# Side-chain requirements of a minibinder for a Fusarium LAGLIDADG endonuclease

The site on this Fusarium LAGLIDADG endonuclease posed a problem of mixed chemistry. A binder had to cover aromatic and aliphatic side chains on a set of strands while accommodating the charged groups, amides and loop backbone around them. All structures were computed, and each effect on binding was predicted by scoring them rather than measured.

Target sequence, possibly a single domain: MTDFWQARVYDQRNLKGSHEDVHGYKCGNVGSSKFKVNSIHLRSKTFCYLYQKKDCKGSRIYVSRDVNDLHLDTVNSVLCVNNPN

Starting binder, 68 residues: SSSGIRALAEALKDLAVREKRKATGASGSVRVSFRELRDFLRRMNPENGMSPDEAQAVIDYVRRAAAQ

Folding the sequences together gives this model.
Amino acid sequence: MTDFWQARVYDQRNLKGSHEDVHGYKCGNVGSSKFKVNSIHLRSKTFCYLYQKKDCKGSRIYVSRDVNDLHLDTVNSVLCVNNPN
Amino acid sequence: SSSGIRALAEALKDLAVREKRKATGASGSVRVSFRELRDFLRRMNPENGMSPDEAQAVIDYVRRAAAQ
């Protein structure tokens, strides 16, 4: 295993505050009433989809690099993949 | 689970399309055939968390979706 996590979501802007780890190749539920996703850090060659609902359902956005301020009402799940090429 | 495989399959298909668009320099829509997607998925490193069974499930999902 090259790395354990592929991305980190943060509850503050600019990759600040508390974080939750997202592992590759599986849907990860994130956030809670006490943790609103506001920024995300991706490892190299990582691509993620951020979903409105849990279990990777609902509308989604694609991110291919760090985002310091997501400006999203809700993010409840994340799916990340790594492109080894 | 089937919902997890659907999400993974959709993400991997989008990635394959993006990689093909980059490789060909196309500015418009790009289509990825089933064979191209299968070959792309077989290059994915199992140590990145996708098991052979998950890879096969993704291939099967995409094949069924393309048949509709």

In the starting model, helix 1 of the binder laid L8, A11, L12 and L15 against target Y25, F47, Y49, L79 and V81, while its E10 and D14 formed salt bridges with target R60. Each trial mutated the best binder so far, the parent sequence, and was compared with it. Residues below belong to the binder unless marked as the target's.

Trial 1. With A11V and D14L in helix 1 and G49Y in a loop, the design scored far below the parent sequence. A11 had rested against target Y49 and L79, and G49 had grazed target Y25. Leucine could not supply the hydrogen bond and salt bridge that D14 made with target Y49 and R60, but without a reliable pose the cause remained uncertain.

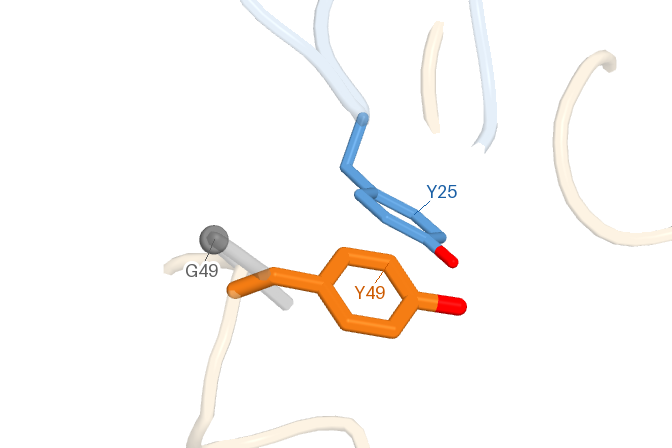
G49Y beside target Y25, overlaid on the earlier pose, with the old side chain gray, the new one orange and the target blue. Only one of the repeated predictions is pictured each time, with dashes for its possible hydrogen bonds; the text goes by what most predictions agree on, which may be fewer bonds.

Trial 2. G4E in helix 1, N45L in helix 2 and the loop mutation M50A gave a much higher predicted affinity, and all were carried forward. A50 kept the contact with target Y25, E4 brushed target C27, and position 45 stayed off the interface. M44 moved from target Y25 to N83, while E47 gained target P84 and N48 gained target V81. The smaller alanine may have let helix 2 settle differently, although no mutation was tested alone.

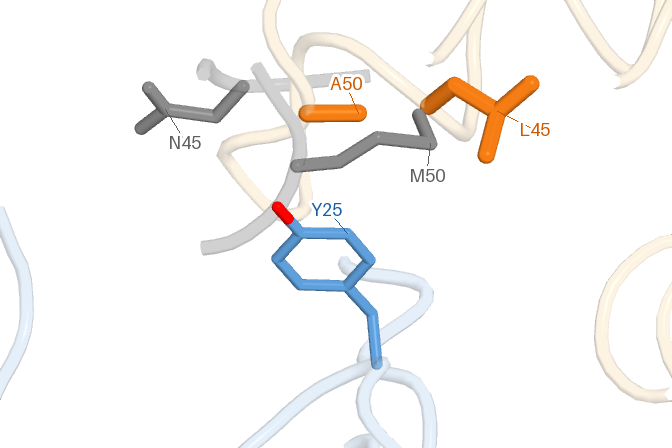
M50A and N45L, shown with target Y25.

Trial 3. The combination of E47D (helix 2), G49D (loop) and E54D (helix 3) was predicted to bind worse. D47 still met target P84, D49 still grazed target Y25, and D54 retained the hydrogen bond to that tyrosine. The contacts did not explain the decline.

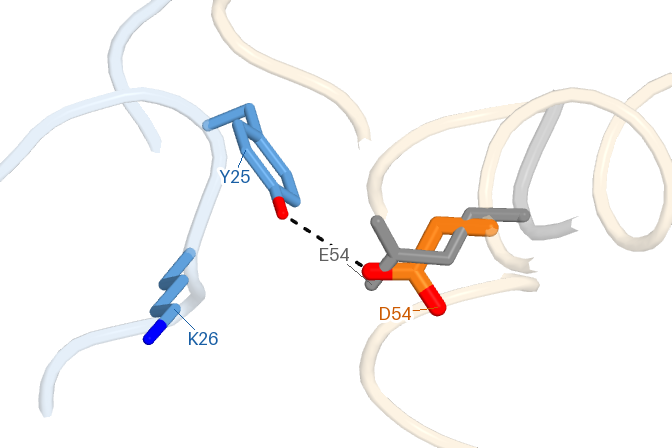
E54D near target Y25 and K26.

Trial 4. L8G in helix 1 with R43E in helix 2 scored about level with the parent sequence, which was retained. Glycine gave up most of the packing against target Y25 and L79, and E43 lost the arginine's hydrogen bond to target N83. Gains elsewhere, including a salt bridge from D14 to target R60, may have offset these losses.

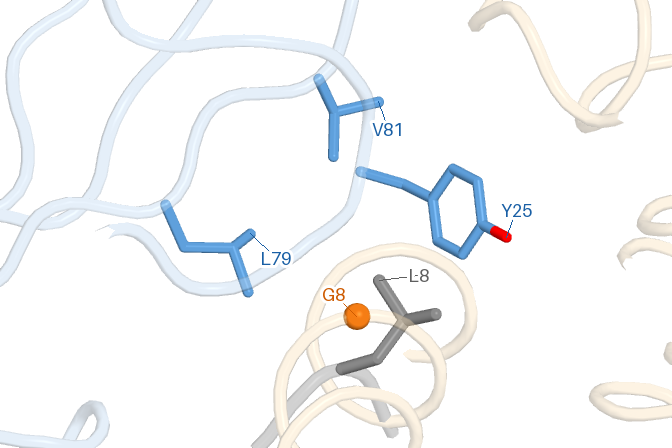
L8G facing target Y25, L79 and V81.

Trial 5. Predicted affinity was much lower with M44A in helix 2 and Q56R in helix 3. A44 touched target P84 instead of N83, and position 56 made no lasting contact in either form. R6 lost its hydrogen bond to the backbone of target C56, and A50 left target Y25, suggesting a disturbance well beyond the mutated sites.

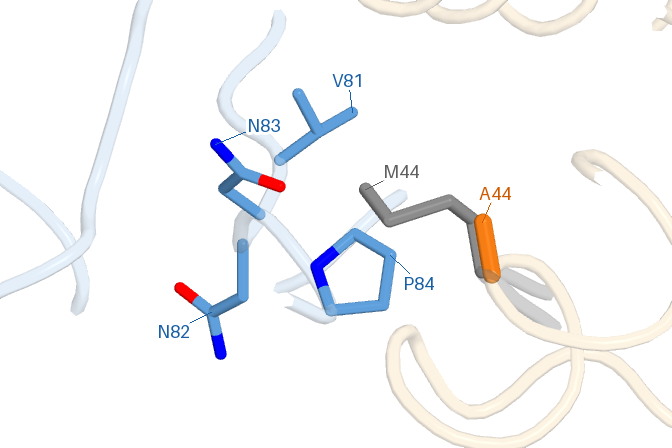
M44A beside target V81, N82, N83 and P84.

Trial 6. L12M in helix 1 and M44V in helix 2 produced a design predicted to bind much more tightly, which became the parent sequence. The positions kept their respective partners, target V81 and N83, while L15 gained packing against target Y49 and V81. A flexible methionine and a compact valine may together have seated helix 1 more closely on the strands.

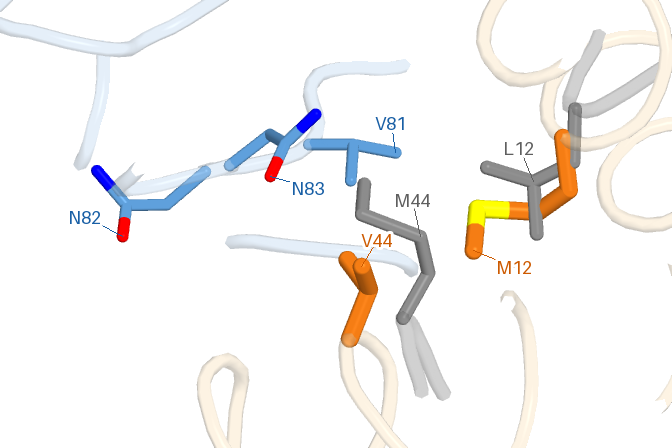
M44V and L12M with target V81, N82 and N83.

Trial 7. The helix 1 reversion M12L, with Q56R and I59L in helix 3, was far inferior by the score. L12 still reached target V81, and the helix 3 positions stayed off the target. However, L15 lost its recently gained packing, and E19 lost a hydrogen bond to target N83. This was consistent with M12 supporting its neighbours, though the other mutations could have contributed.

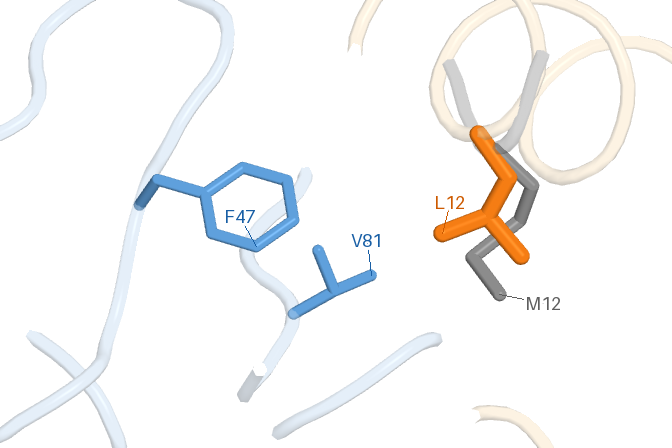
M12L near target F47 and V81.

Trial 8. On its own, E19N in helix 1 scored far below the parent sequence. E19 had formed a hydrogen bond with target N83, and the variant could not be placed with confidence. Asparagine can also form hydrogen bonds, so the reach or charge of glutamate probably mattered.

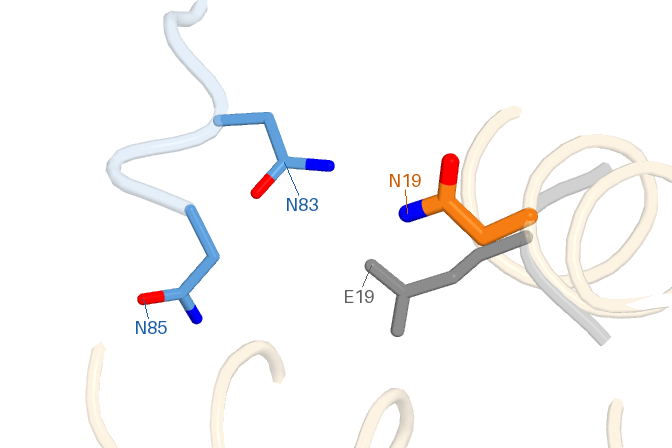
E19N with target N83 and N85.

Trial 9. Pairing M12L in helix 1 with R38M in helix 2 gave a much lower predicted affinity. M12 had lain against target V81, R38 had no regular target partner, and no dependable pose emerged. A second decline involving L12 pointed toward methionine at this position, again without isolating it.

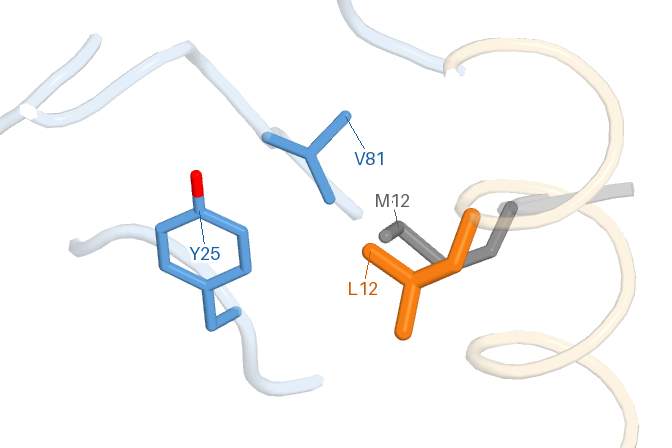
M12L beside target Y25 and V81.

Trial 10. With A7F and E19S, both in helix 1, the design was predicted to bind far more weakly. A7 had only skimmed target Y51, C56 and L79, where a phenyl ring might not fit, and serine was probably too short to reach target N83. The pose was too uncertain to check either inference.

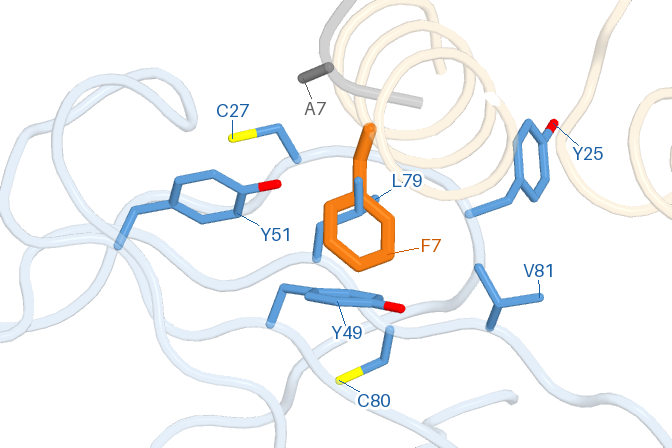
A7F overlaid on the earlier pose, among target residues including Y49, Y51 and L79.

Trial 11. L8K and R18M in helix 1, together with F40W in helix 2, scored far below the parent sequence. K8 exchanged nonpolar contact with target Y25 and L79 for a hydrogen bond to the Y25 backbone. M18 stayed on target Y62, and W40 remained marginal at target N83. L15, V44 and E54 each lost an interaction, which may have outweighed new salt bridges to target R60.

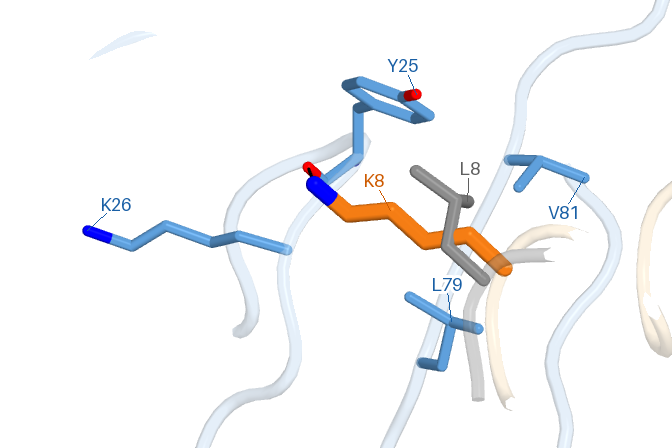
L8K with target Y25, K26, L79 and V81.

Trial 12. The helix 1 mutations L8I, E10Q and E19V left the design far inferior by the score. L8 had covered target Y25 and L79, and E10 had lightly touched target R60. The variant had no trustworthy placement, but a valine side chain could not replace the hydrogen bond from E19 to target N83, a plausible part of the loss.

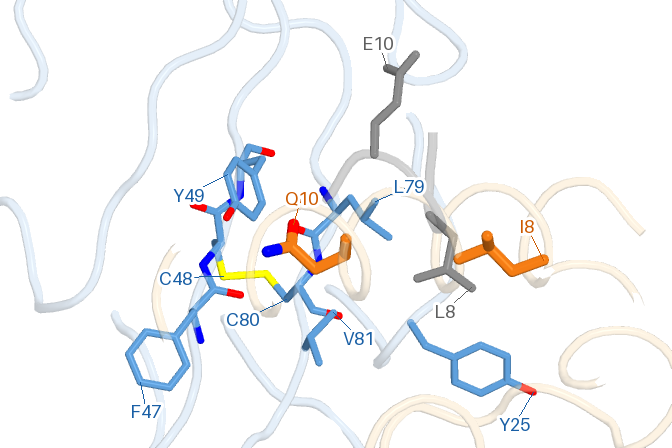
L8I and E10Q overlaid on the earlier pose, with target residues including Y25, Y49 and L79.

Trial 13. Predicted affinity was much lower after R6Y and L8I in helix 1 and A50I in the loop. Y6 lost the arginine's hydrogen bond to the backbone of target C56, and β-branched I8 only grazed target Y25 and L79. I50 kept contact with target Y25, but E54 no longer lay against that ring. Any of these changes could have contributed.

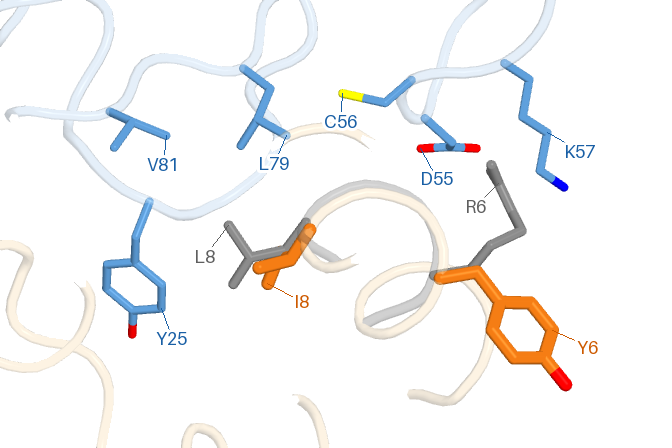
L8I and R6Y with target residues including Y25, C56 and L79.

Trial 14. A variant carrying E47V and N48Y in helix 2 and A50M in the loop was predicted to bind far worse. V47 left target P84, and M50 scarcely reached target Y25, although Y48 still engaged target Y25 and N82. The binder shifted, and L15 and V44 lost packing, perhaps because the larger side chains did not fit the earlier arrangement.

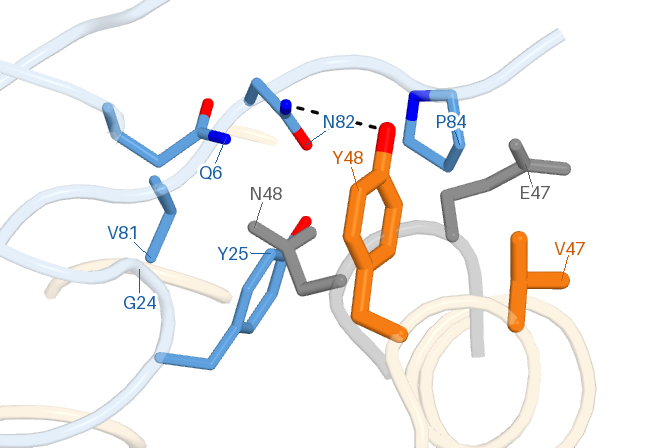
N48Y and E47V near target residues including Y25, N82 and P84.

Trial 15. The single helix 2 mutation F40T scored below the parent sequence. F40 had made only slight contact with target N83, whereas T40 met target Y25 in a shifted pose. D14 and L15 lost packing against target Y49, and V44 left target N83. The phenyl ring may therefore have helped to position the helices.

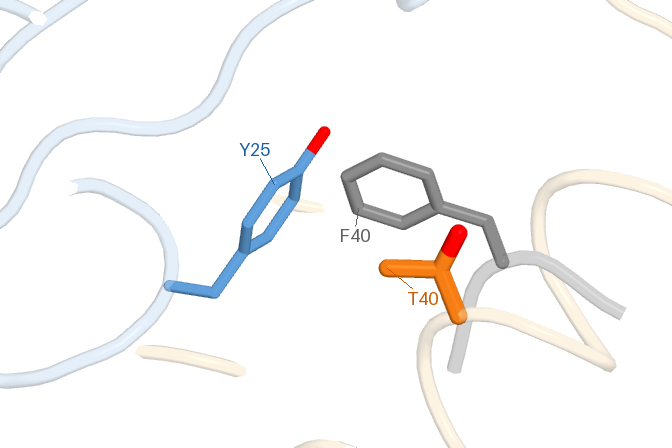
F40T and target Y25, with the old binder overlaid on the new pose.

Trial 16. With A11L alone, in helix 1, the design was predicted to bind more tightly and became the parent sequence. Alanine had touched target Y49 and L79; leucine kept both and extended to target Y62, C80 and V81, apparently filling unused hydrophobic space. S3 also gained a hydrogen bond to the backbone of target D55, although L15 lost contact with target Y49.

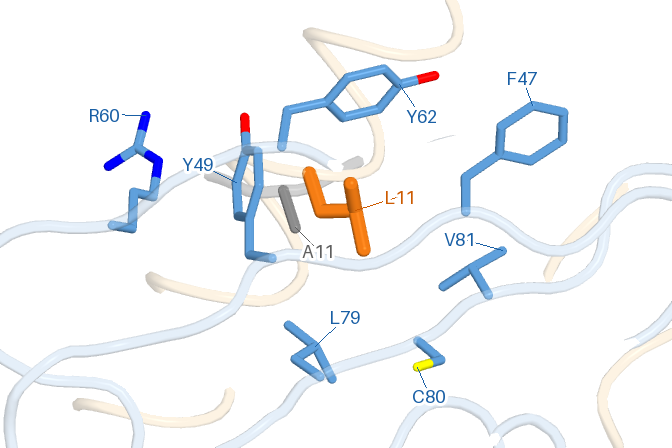
A11L among target residues including Y49, Y62, L79, C80 and V81.

Trial 17. E10D in helix 1 left predicted affinity essentially unchanged and was not adopted. Aspartate preserved the salt bridge to target R60 and the backbone hydrogen bond with target Y49, suggesting that either length of acidic side chain suited this position.

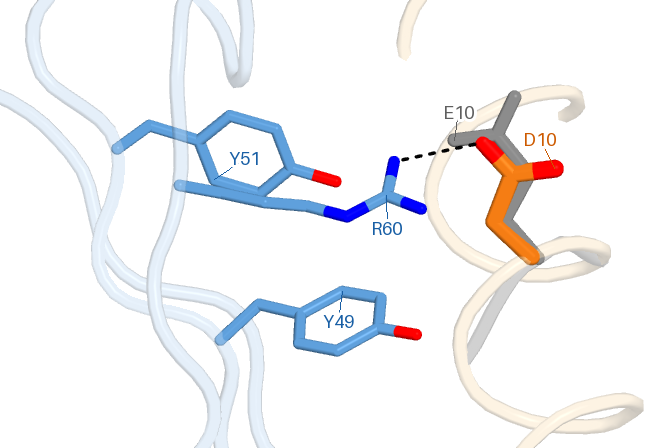
E10D beside target Y49, Y51 and R60.

Trial 18. D14I and E19L in helix 1, combined with E54F in helix 3, were far inferior by the score. The original carboxylates had formed hydrogen bonds with target Y49, N83 and Y25, respectively, and E54 had also paired with target K26. Nonpolar side chains could offer none of these bonds, a likely cause, although the new pose was unresolved.

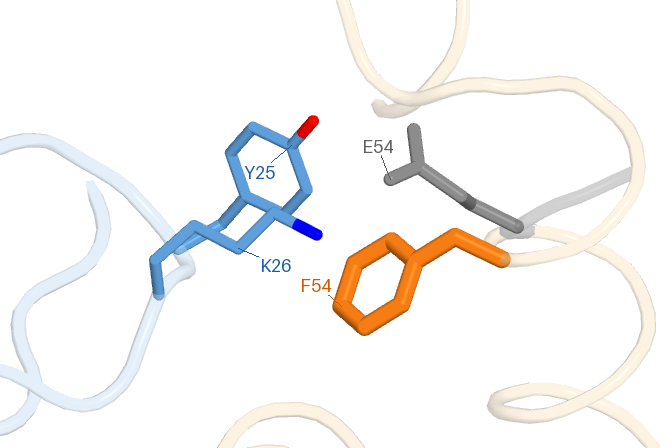
E54F overlaid on the earlier pose, next to target Y25 and K26.

Trial 19. Restoring starting residues through L11A (helix 1), V44M (helix 2) and A50M (loop) gave a design predicted to bind much more weakly. A11 retained only target Y49, while M44 met target N83 and P84, and M50 stayed on target Y25. F40 and E54 both lost packing. The reduced coverage at position 11 probably explained part of the decline.

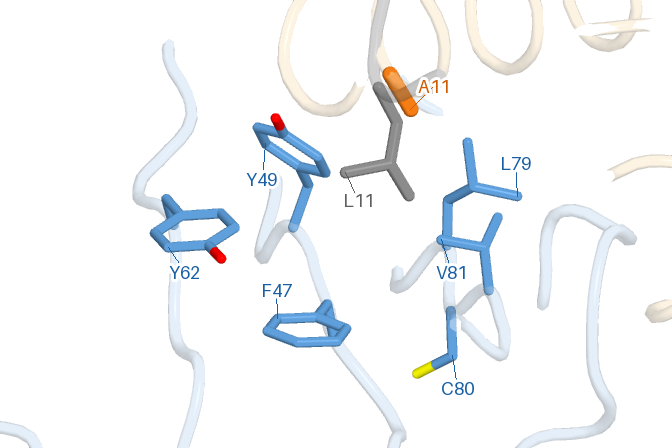
L11A facing target residues including Y49, Y62, L79 and V81.

The best design was that of trial 16. It carried G4E, A11L, L12M, M44V, N45L and M50A, scored far above the starting binder and had a confidently predicted interface.

Final binder: SSSEIRALAELMKDLAVREKRKATGASGSVRVSFRELRDFLRRVLPENGASPDEAQAVIDYVRRAAAQ

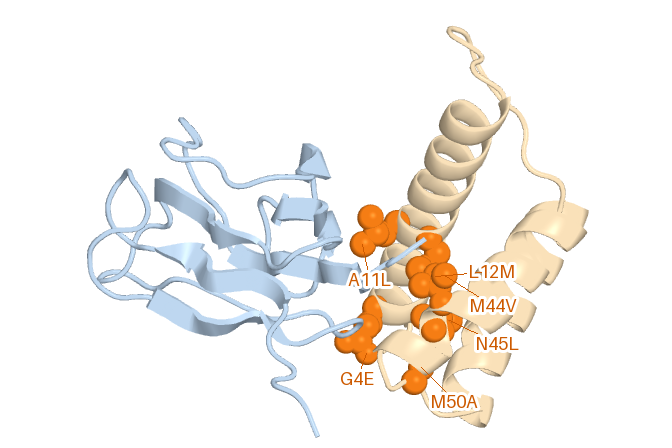
The final complex, with the target pale blue, the binder pale orange and the side chains that differ from the start as orange spheres.

Overall, the predictions favored a nonpolar face on helix 1 against target F47, Y49, Y62, L79 and V81. Leucine at position 11 was the only improvement shown in isolation, and it sat alongside M12 and L15. Compact V44 against target N83 and small A50 against target Y25 were favored in combination with other mutations, and phenylalanine was preferred to threonine at position 40.

Around this core, the predictions favored keeping polar partners, most clearly E19 for target N83, since every variant that replaced it scored far lower. Position 10 accepted either acid opposite target R60. The hydrogen bonds from R6, D14, N48 and E54 to target C56, Y49, N82 and Y25, respectively, were supported only by combined mutations. The changes to avoid, by these predictions, were replacing E19, shrinking L11 or F40 and, less certainly, making the polar rim hydrophobic, returning to L12 or adding bulk at position 50.